Target: elongation factor 1-beta from a Thermoproteota archaeon. MGKVIVVAKVLPSDLSINLENLYQEVKSNLPENIELKGYKIEPVAFGLNSLKLFFAIPDNLEGGTSKIEEFLMKIKGIEQVEIEFISLL

Starting binder, a nanobody: QVQLVESGGGLVQAGGSLRLSCAASGSISSIALRGWYRQAPGKQRELVAVITLGLVPYYADSVEGRSTISSDNAKNTVYLQLSSLKPEDTAVYYCNAKWSGPGSPRGSTRYWGQGTQVTVSS

Predicted structure:
Amino acid sequence: MGKVIVVAKVLPSDLSINLENLYQEVKSNLPENIELKGYKIEPVAFGLNSLKLFFAIPDNLEGGTSKIEEFLMKIKGIEQVEIEFISLL
Amino acid sequence: QVQLVESGGGLVQAGGSLRLSCAASGSISSIALRGWYRQAPGKQRELVAVITLGLVPYYADSVEGRSTISSDNAKNTVYLQLSSLKPEDTAVYYCNAKWSGPGSPRGSTRYWGQGTQVTVSS
């Protein structure tokens, strides 16, 4: 059974949201069979940073990357989710 | 195009360590994933370790705890430090890079090096 690396870019709903805390909220609420391997905070525009999340999922996970997107959109403080990179390992 | 050159392989005693290097040249912007696979005689090529965006490692179970992958972006080079080597680690180790273009997270090209032999004697 193979693994897929998924990089998701998350934009906060408010500039005051602490992205480190948002990462911890994601980590604490991970669905079954989705691993969170790391993160990075990057500037996107003046005053706005993004949170990049690095997931590993089974290549046969029902829903695939949509399960990641649906999960992230339920987290309070997340405004937008974009899948930036997908690679089967 | 991208060229990948591995180095650092060789003969080592069981329990020893090696550091493999993979230098990339050519058009290397937007390389999102770099890493190492290996192939032992009579076996399929298997994942060893990868690093995504030069930041986040992922290790195969067989080497987790015994390996460290890292990158030096200034030198366009990725390293794999292997320790506590076992005869089962004997293989040709291949550097790999996967490039991701803008607007298409699945649209990518995968590049392979020529391989470097690692032989672990008992």
């Amino acid at each position: 059974m193979g693994k897929v690396i998924v990089v998701a870019k998350v934009l906060p709903s408010d500039l005051s949201i602490n992205l480190e805390n948002l990462y911890q909220e994601v980590k604490s609420n991970l669905p079954e069979n989705i691993e969170l391997k790391g993160y990075k905070i990057e500037p996107v525009a003046f005053g706005l940073n993004s949170l990049k999340l690095f997931f590993a999922i089974p290549d046969n996970l029902e829903g695939g990357t949509s399960k990641i997107e649906e999960f992230l959109m339920k987290i309070k403080g997340i405004e937008q989710v974009e899948i930036e990179f997908i690679s089967l390992l | 195009q991208v060229q990948l050159v591995e180095s650092g392989g060789g003969l080592v005693q069981a329990g020893g360590s090696l550091r493999l290097s993979c230098a990339a040249s050519g058009s290397i912007s937007s390389i999102a994933l770099r890493g190492w696979y290996r192939q032992a005689p009579g076996k399929q090529r298997e994942l060893v370790a990868v690093i995504t965006l030069g930041l986040v490692p992922y290790y195969a179970d067989s080497v987790e705890g015994r390996s460290t992958i890292s990158s030096d972006n200034a030198k366009n080079t990725v390293y794999l430090q292997l320790s506590s080597l076992k005869p089962e680690d004997t293989a040709v180790y291949y550097c790999n890079a996967k490039w991701s273009g803008p607007g298409s997270p699945r649209g990518s090209t995968r590049y392979w090096g020529q391989g470097t032999q690692v032989t672990v004697s008992s």

Every binding pose, contact and effect described here comes from structure prediction, and none has been tested in a laboratory.

The first step applies L55Q/V56Y/P105W to the starting nanobody. The combination is computed to be strongly unfavorable, so the starting design remains the running best. In that design, Leu55 and Val56 lie in CDR2, where Leu55 covers target Lys40 and Val56 rests on target Lys37, Gly38 and Phe54. Pro105, in CDR3, sits against target Glu84 and shares a backbone hydrogen bond with target Ile86. With the three mutations the model no longer settles on a reliable pose, so there are no new contacts to interpret and no single mutation can be blamed.

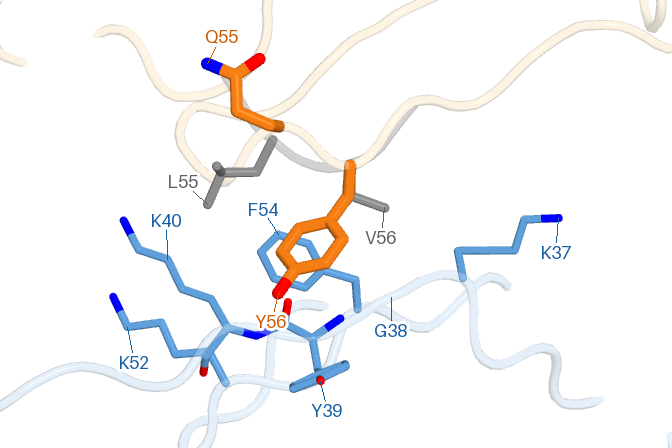
Close-up of V56Y and L55Q laid onto the earlier design's pose, with the old side chains in gray, the new ones in orange and target residues Lys37, Gly38, Tyr39, Lys40, Lys52 and Phe54 in blue. Only one of the repeated predictions is pictured each time, with dashes for its possible hydrogen bonds; the description keeps to bonds found in a majority of the models.

The second step is T52V, a single mutation in CDR2. It ranks higher than the starting design and is carried forward. Binder Thr52 touches target Phe54 and Phe85; Val52 keeps both and adds target Ile5. Exchanging a hydroxyl for a methyl group probably suits this greasy patch better. The gain has a price elsewhere, since Tyr58 leaves target Lys3 and Pro105 gives up its backbone hydrogen bond with target Ile86.

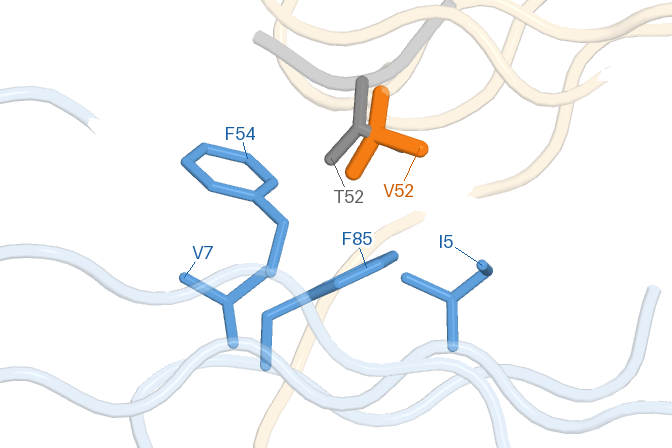
Close-up of T52V with target residues Ile5, Val7, Phe54 and Phe85.

Next, Y58N/P102R/P105N is tried on the Val52 design. Predicted binding is greatly reduced, and the running best stands. Tyr58, in CDR2, lies across target Ile5, Lys37, Ala56 and Leu89, whereas Asn58 only grazes three of these. In CDR3, Pro105 packs against target Val4, Ile86, Ser87 and Leu88 and has a backbone hydrogen bond with Leu88; Asn105 holds nothing steadily. Arg102 also finds no lasting partner, though Pro102 had little contact to lose. Smaller, polar asparagines plausibly fill these sites poorly, but the three effects cannot be separated.

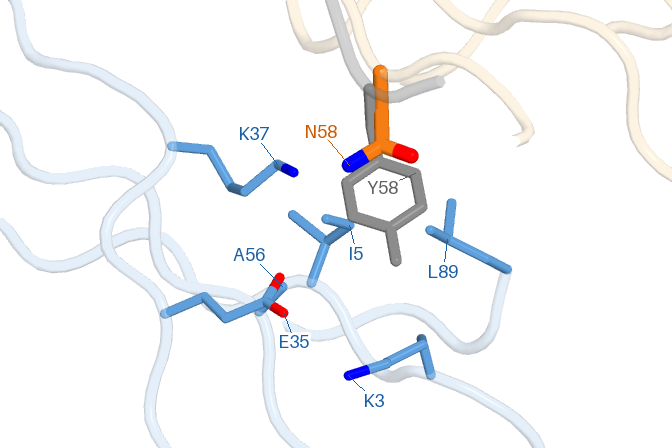
Close-up of Y58N with target residues Lys3, Ile5, Glu35, Lys37, Ala56 and Leu89.

The fourth step combines L53E in CDR2 with K98E and R106Y in CDR3. The trio ranks much higher than the running best and replaces it. Leu53 had rested on target Val7 and Phe54; Glu53 keeps Phe54 and forms salt bridges with target Lys40 and Lys52, although target Glu42 and Glu84 are uncomfortably close. Glu98 retains a hydrogen bond to target Ser87 and gains contact with target Phe85. Tyr106 gives up the salt bridge that Arg106 made with target Asp59 and packs on target Ile86 instead. Opposite charges meeting at position 53 may contribute, but the whole pose shifts and the three mutations arrive together, so the credit stays shared.

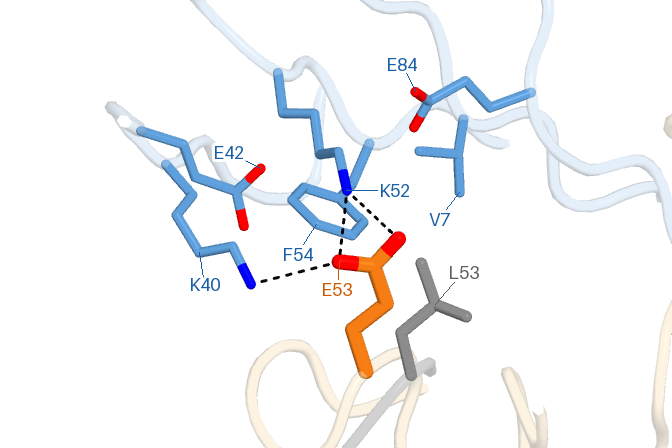
Close-up of L53E with target residues Val7, Lys40, Glu42, Lys52, Phe54 and Glu84.

V52W/V56L/E98L follows, built on that new design. Predicted affinity decreases sharply, and nothing is carried forward. Trp52 trades target Ile5 for Val7 while staying on Phe54, and Leu56 still covers Phe54 but exchanges Lys37 for Gly38. Leu98 remains on target Phe85 without the hydrogen bond Glu98 makes to Ser87. That lost polar contact is one likely cost, but larger side chains are introduced at two other positions in the same step, so the fault cannot be assigned.

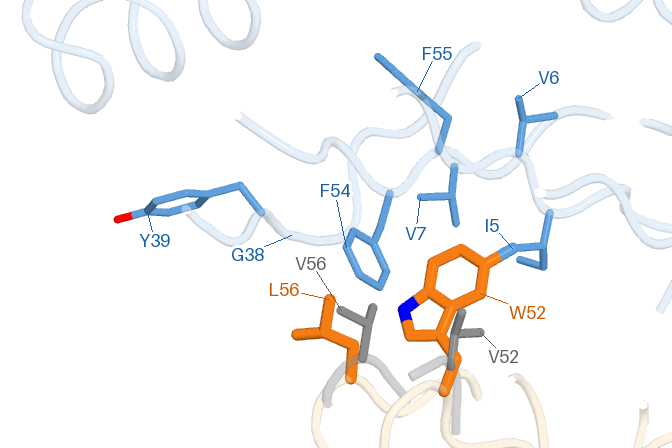
Close-up of V52W and V56L with target residues Ile5, Val6, Val7, Gly38, Tyr39, Phe54 and Phe55.

P105I is then tested alone in CDR3. It is predicted to be tolerated, ranking about level with the running best, which is kept. Ile105 preserves the backbone hydrogen bond with target Ile86 and the packing on Ile83, Glu84 and Ile86, losing only Phe85. Because one compact hydrophobic residue replaces another, a nearly neutral result is reasonable. Some contacts change farther away: Glu53 loses its salt bridge with target Lys40, and Tyr58 regains target Lys3.

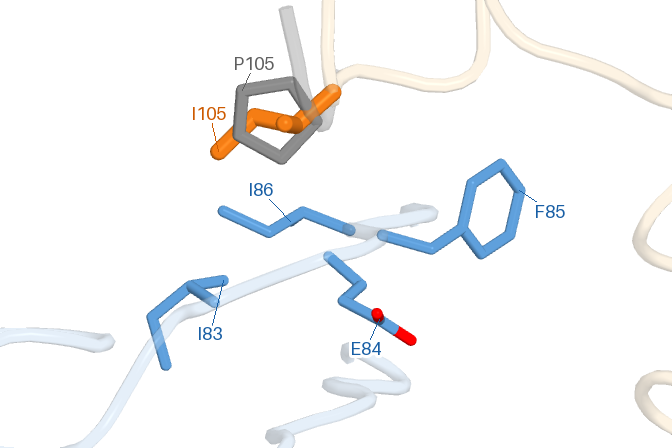
Close-up of P105I with target residues Ile83, Glu84, Phe85 and Ile86.

The seventh step, E98L, isolates a mutation already seen in a group. On its own it is computed to be highly unfavorable, and Glu98 stays. Leu98 keeps the packing on target Phe85, but its hydrocarbon side chain cannot replace the hydrogen bond to target Ser87. This is the most direct explanation for the drop. The salt bridge between binder Glu53 and target Lys40 also disappears, as does Pro105's packing on target Ile86.

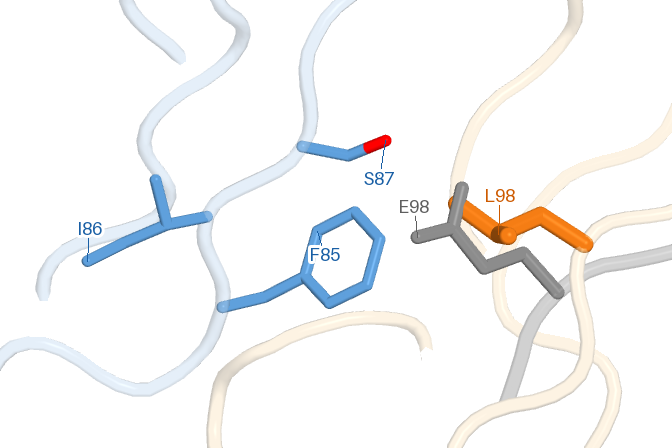
Close-up of E98L with target residues Phe85, Ile86 and Ser87.

V56H, another single mutation, changes the CDR2 residue resting on target Lys37 and Phe54. It is predicted to be very damaging, and Val56 is retained. His56 merely brushes Lys37 and loses Phe54 altogether. A more polar ring is probably a poor substitute for a small hydrophobic side chain here. The neighbors suffer as well: Val52 and Tyr58 both come away from target Ile5, and Tyr58 loses its hydrogen bond to the backbone of target Phe55.

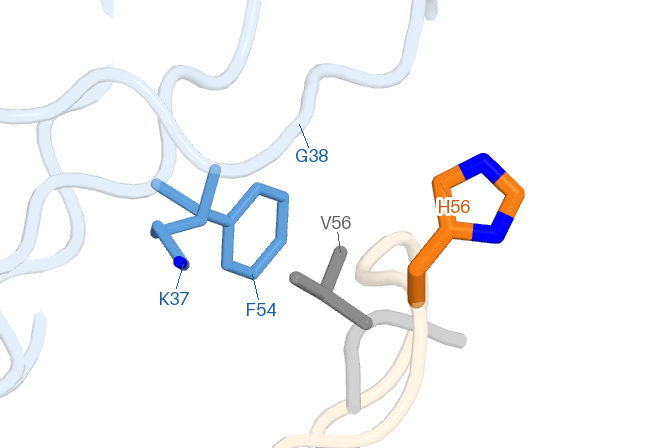
Close-up of V56H with target residues Lys37, Gly38 and Phe54.

S100K/Y106R/R110D now alters three CDR3 positions at once. The set ranks far lower than the running best, which does not change. Before the change, Ser100 touches target Phe85, Tyr106 packs on Ile86, and Arg110 makes hydrogen bonds to Ser87 and to the backbone of Leu88. Afterward the model offers no trustworthy pose. Reversing the charge at position 110 is a plausible source of trouble, but the step does not isolate it.

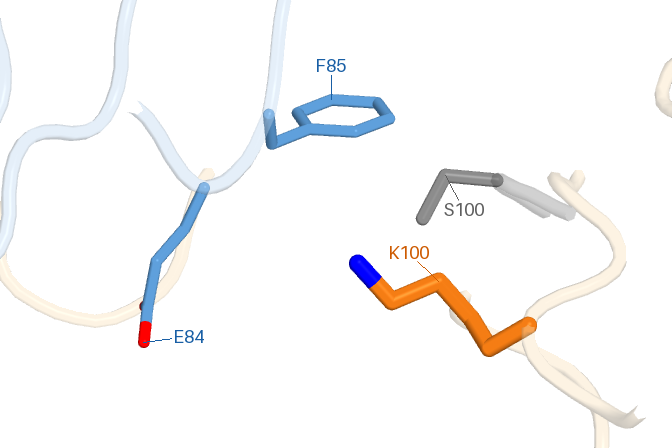
Close-up of S100K laid onto the earlier design's pose, with target residues Glu84 and Phe85.

With L33I/E53K/Y58L, one mutation falls in CDR1 and two in CDR2. Predicted binding is severely reduced, and all three are dropped. Leu33 had packed on target Phe85, Glu53 had bridged target Lys40 and Lys52, and Tyr58 had covered Ile5, Lys37, Ala56 and Leu89. No dependable placement of the variant emerges. Lys53 would bring positive charge toward two target lysines, a likely handicap, though the individual contributions remain unknown.

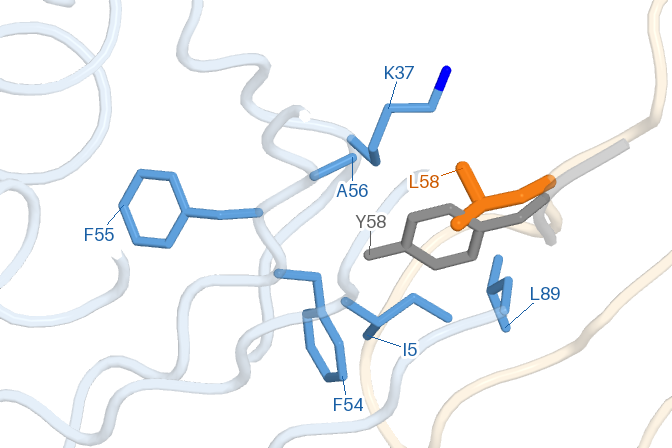
Close-up of Y58L laid onto the earlier design's pose, with target residues Ile5, Lys37, Phe54, Phe55, Ala56 and Leu89.

The next combination is S30G/S100K/G101I, spanning CDR1 and CDR3. It is computed to be favorable, with a clear gain, and becomes the running best. Lys100 replaces Ser100's packing on target Phe85 with a hydrogen bond to the backbone of target Glu84. Positions 30 and 101 have no steady target contact before or after. The new hydrogen bond may help, but the salt bridge from Glu53 to target Lys40 is lost, and the contacts do not reveal how much each mutation matters.

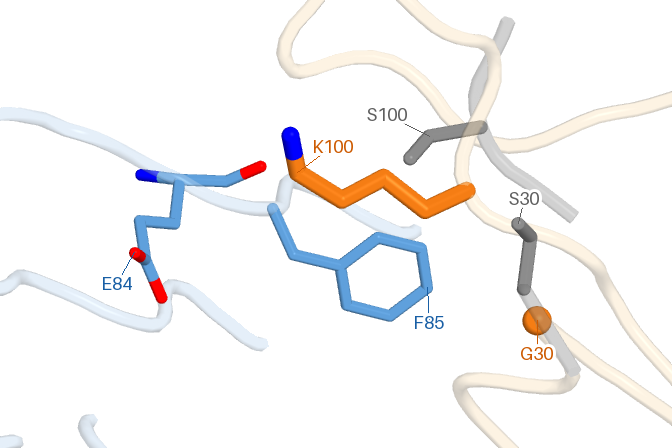
Close-up of S100K and S30G with target residues Glu84 and Phe85.

V52T/L55H/Y106M is introduced into this updated design. Predicted affinity falls steeply, so Val52, Leu55 and Tyr106 are kept. Thr52 holds target Phe54 but not Ile5, and His55 loses the packing Leu55 has on Lys40. Met106, by contrast, stays on Ile86 and adds Leu88. The return of a polar hydroxyl at position 52 fits the earlier preference for valine, while the other two changes leave the size of its effect uncertain.

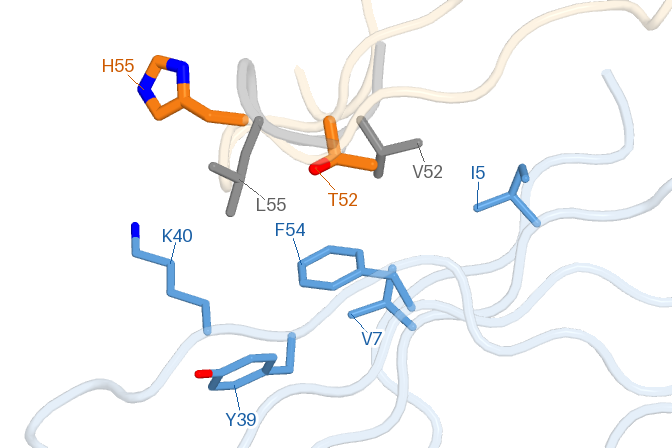
Close-up of V52T and L55H with target residues Ile5, Val7, Tyr39, Lys40 and Phe54.

V52Y/E98D/Y106K revisits three interface positions. The group is predicted to be strongly disadvantageous and is set aside. Tyr52 gives up target Ile5 and Phe54 for Val7, Phe85 and a hydrogen bond to Glu84. Asp98 keeps both the Phe85 contact and the Ser87 hydrogen bond, and Lys106 still packs on Ile86. The local contacts therefore do not fully explain so large a loss, although Glu53 also comes away from target Phe54.

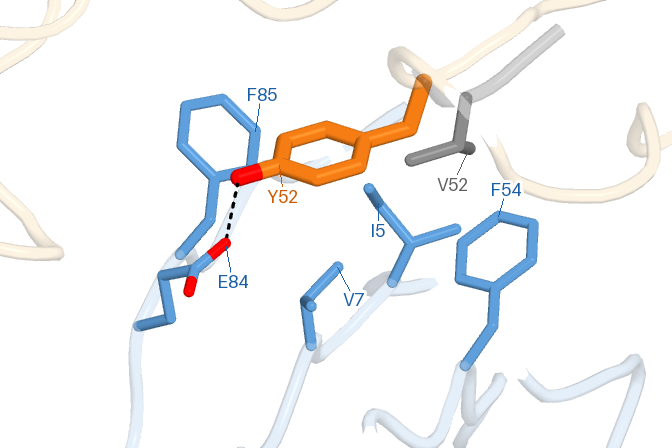
Close-up of V52Y with target residues Ile5, Val7, Phe54, Glu84 and Phe85.

L55Y/Y58W/R110N changes two CDR2 residues and one in CDR3. It ranks well below the running best, which carries on unaltered. Leu55 normally covers target Lys40, Tyr58 spans Lys3, Ile5, Lys37, Ala56 and Leu89, and Arg110 hydrogen-bonds to Ser87 and the Leu88 backbone. The variant has no confidently predicted pose. Asn110 lacks arginine's charge and reach, which could weaken that anchor, but the larger rings may be equally responsible.

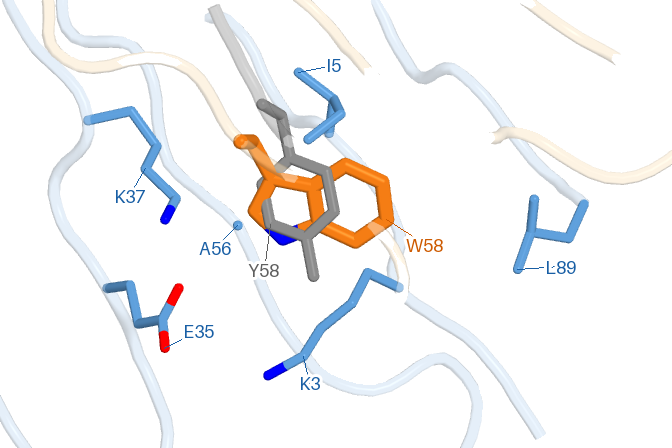
Close-up of Y58W with target residues Lys3, Ile5, Glu35, Lys37, Ala56 and Leu89.

V50Y is a lone CDR2 mutation at a residue packed on target Leu89. It is computed to be markedly unfavorable, and Val50 remains. Tyr50 keeps Leu89 and even gains target Ile5, yet it seems to crowd its surroundings: Leu47 and Tyr58 lose their hold on Leu89, and Val52 loses Ile5. The added bulk apparently costs more than its own new contact returns.

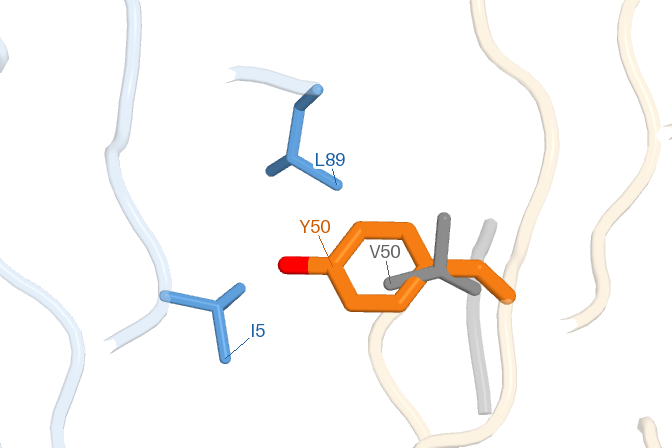
Close-up of V50Y with target residues Ile5 and Leu89.

V56K/P57F/P105L comes next. Predicted binding is much reduced, and the running best is untouched. Lys56 has no steady target contact, in contrast to Val56 on Lys37, Gly38 and Phe54. Phe57 gains broad packing on target Ile5, Lys37, Phe54, Phe55 and Ala56, while Leu105 keeps the backbone hydrogen bond with Ile86. A positive charge beside target Lys37 is probably unwelcome, and Phe57's extra contacts do not rescue the group.

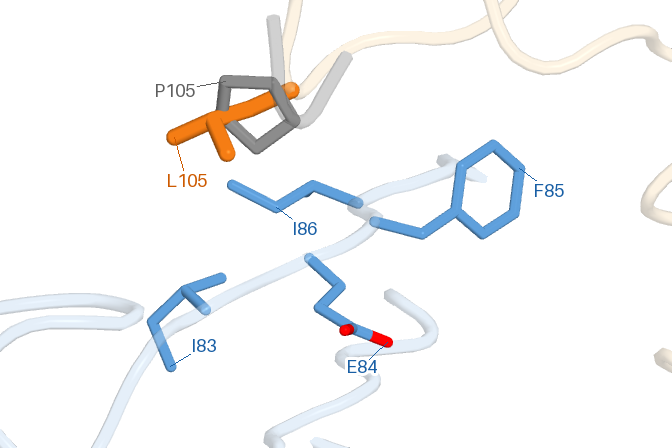
Close-up of P105L with target residues Ile83, Glu84, Phe85 and Ile86.

L33Y/Y58F/Y106R is the following combination. It is predicted to be heavily damaging and is not adopted. Tyr33 adds target Ile5 and Leu89 to Phe85, and Phe58 covers most of Tyr58's surface but leaves Lys3. Arg106 exchanges firm packing on Ile86 for a glancing touch on Phe85. The backbone hydrogen bond between binder Gly107 and target Ile86 also goes. Losing an aromatic ring at position 106 may hurt, though the cause remains shared.

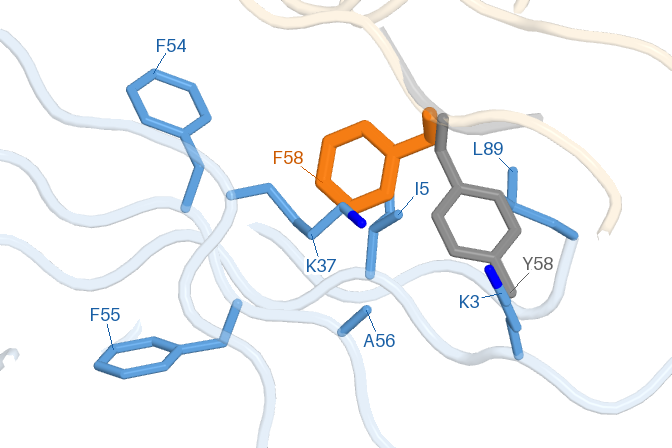
Close-up of Y58F with target residues Lys3, Ile5, Lys37, Phe54, Phe55, Ala56 and Leu89.

L33F tests the CDR1 position by itself. Predicted affinity decreases greatly, and Leu33 is kept. Phe33 touches more of the target than leucine does, reaching Ile5, Phe85, Ser87 and Leu89. However, Leu47 leaves Leu89, Val52 leaves Ile5, and the Gly107 backbone hydrogen bond with Ile86 breaks. The larger ring probably displaces better-placed neighbors.

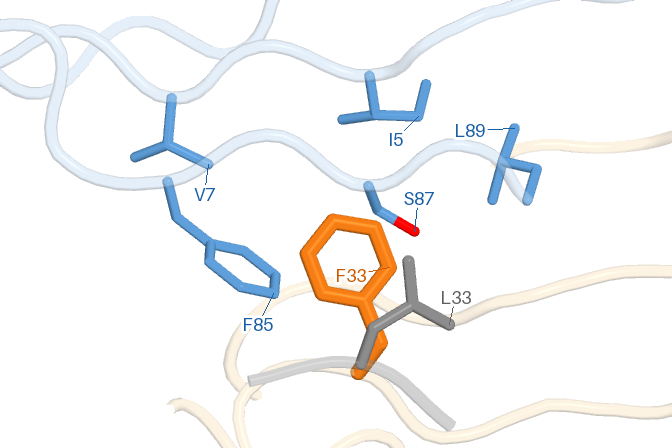
Close-up of L33F with target residues Ile5, Val7, Phe85, Ser87 and Leu89.

Y58W/K100W/Y106F places three aromatic residues at the interface. The set ranks far lower, leaving the running best as it was. Trp58 retains every target contact of Tyr58, Trp100 keeps the hydrogen bond to the Glu84 backbone and adds Phe85, and Phe106 still packs on Ile86. The visible loss is the Gly107 backbone hydrogen bond with Ile86. This seems too little to account for the whole decline, so the reason stays open.

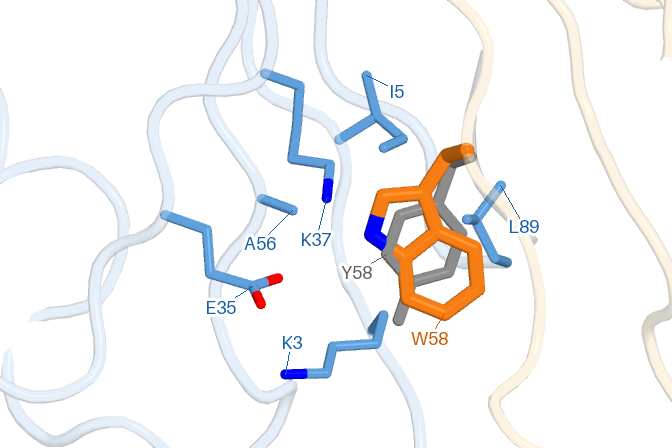
Close-up of Y58W with target residues Lys3, Ile5, Glu35, Lys37, Ala56 and Leu89.

The overall best is the design formed by S30G/S100K/G101I, which also carries T52V and L53E/K98E/R106Y. It is predicted to bind far better than the starting nanobody. Final binder: QVQLVESGGGLVQAGGSLRLSCAASGSISGIALRGWYRQAPGKQRELVAVIVEGLVPYYADSVEGRSTISSDNAKNTVYLQLSSLKPEDTAVYYCNAEWKIPGSPYGSTRYWGQGTQVTVSS

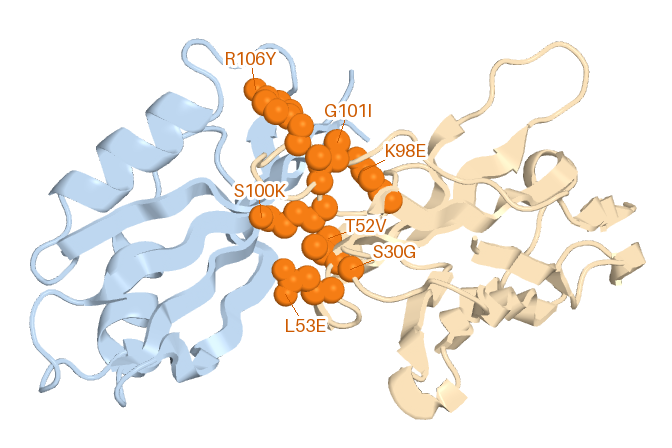
The whole final complex, with the target in pale blue, the binder in pale orange and the side chains that differ from the start shown as orange spheres.

The predictions favor a binder that fits compact hydrophobic residues against this target's greasy strands and places polar or charged groups at their edges. Val52 is the best-supported choice for target Ile5 and Phe54: it beats threonine directly, while tryptophan and tyrosine appear only in failed groups. Val50, Val56 and Leu33 should also stay modest in size and hydrophobic, since V50Y, V56H and L33F each fail alone. Extra contact from a bigger ring is no guarantee of improvement.

Glu98 merits keeping for its hydrogen bond to target Ser87, as E98L is damaging by itself. Glu53 suits the lysines at 40 and 52, but its benefit is known only as part of a trio. Lys100, which reaches the Glu84 backbone, likewise belongs to a favorable group and also appears in a failed one. At position 105, proline and isoleucine are about equal, so a compact hydrophobic residue that preserves the backbone pairing with target Ile86 is the sensible choice.

Tyr58, Leu55, Tyr106 and Arg110 are best left alone for now. Every replacement tried for them in the later designs fails, but always in company, so their individual importance remains an inference. The main things to avoid are added bulk at tightly packed positions, polar or positively charged side chains at position 56, and the loss of the polar link to Ser87.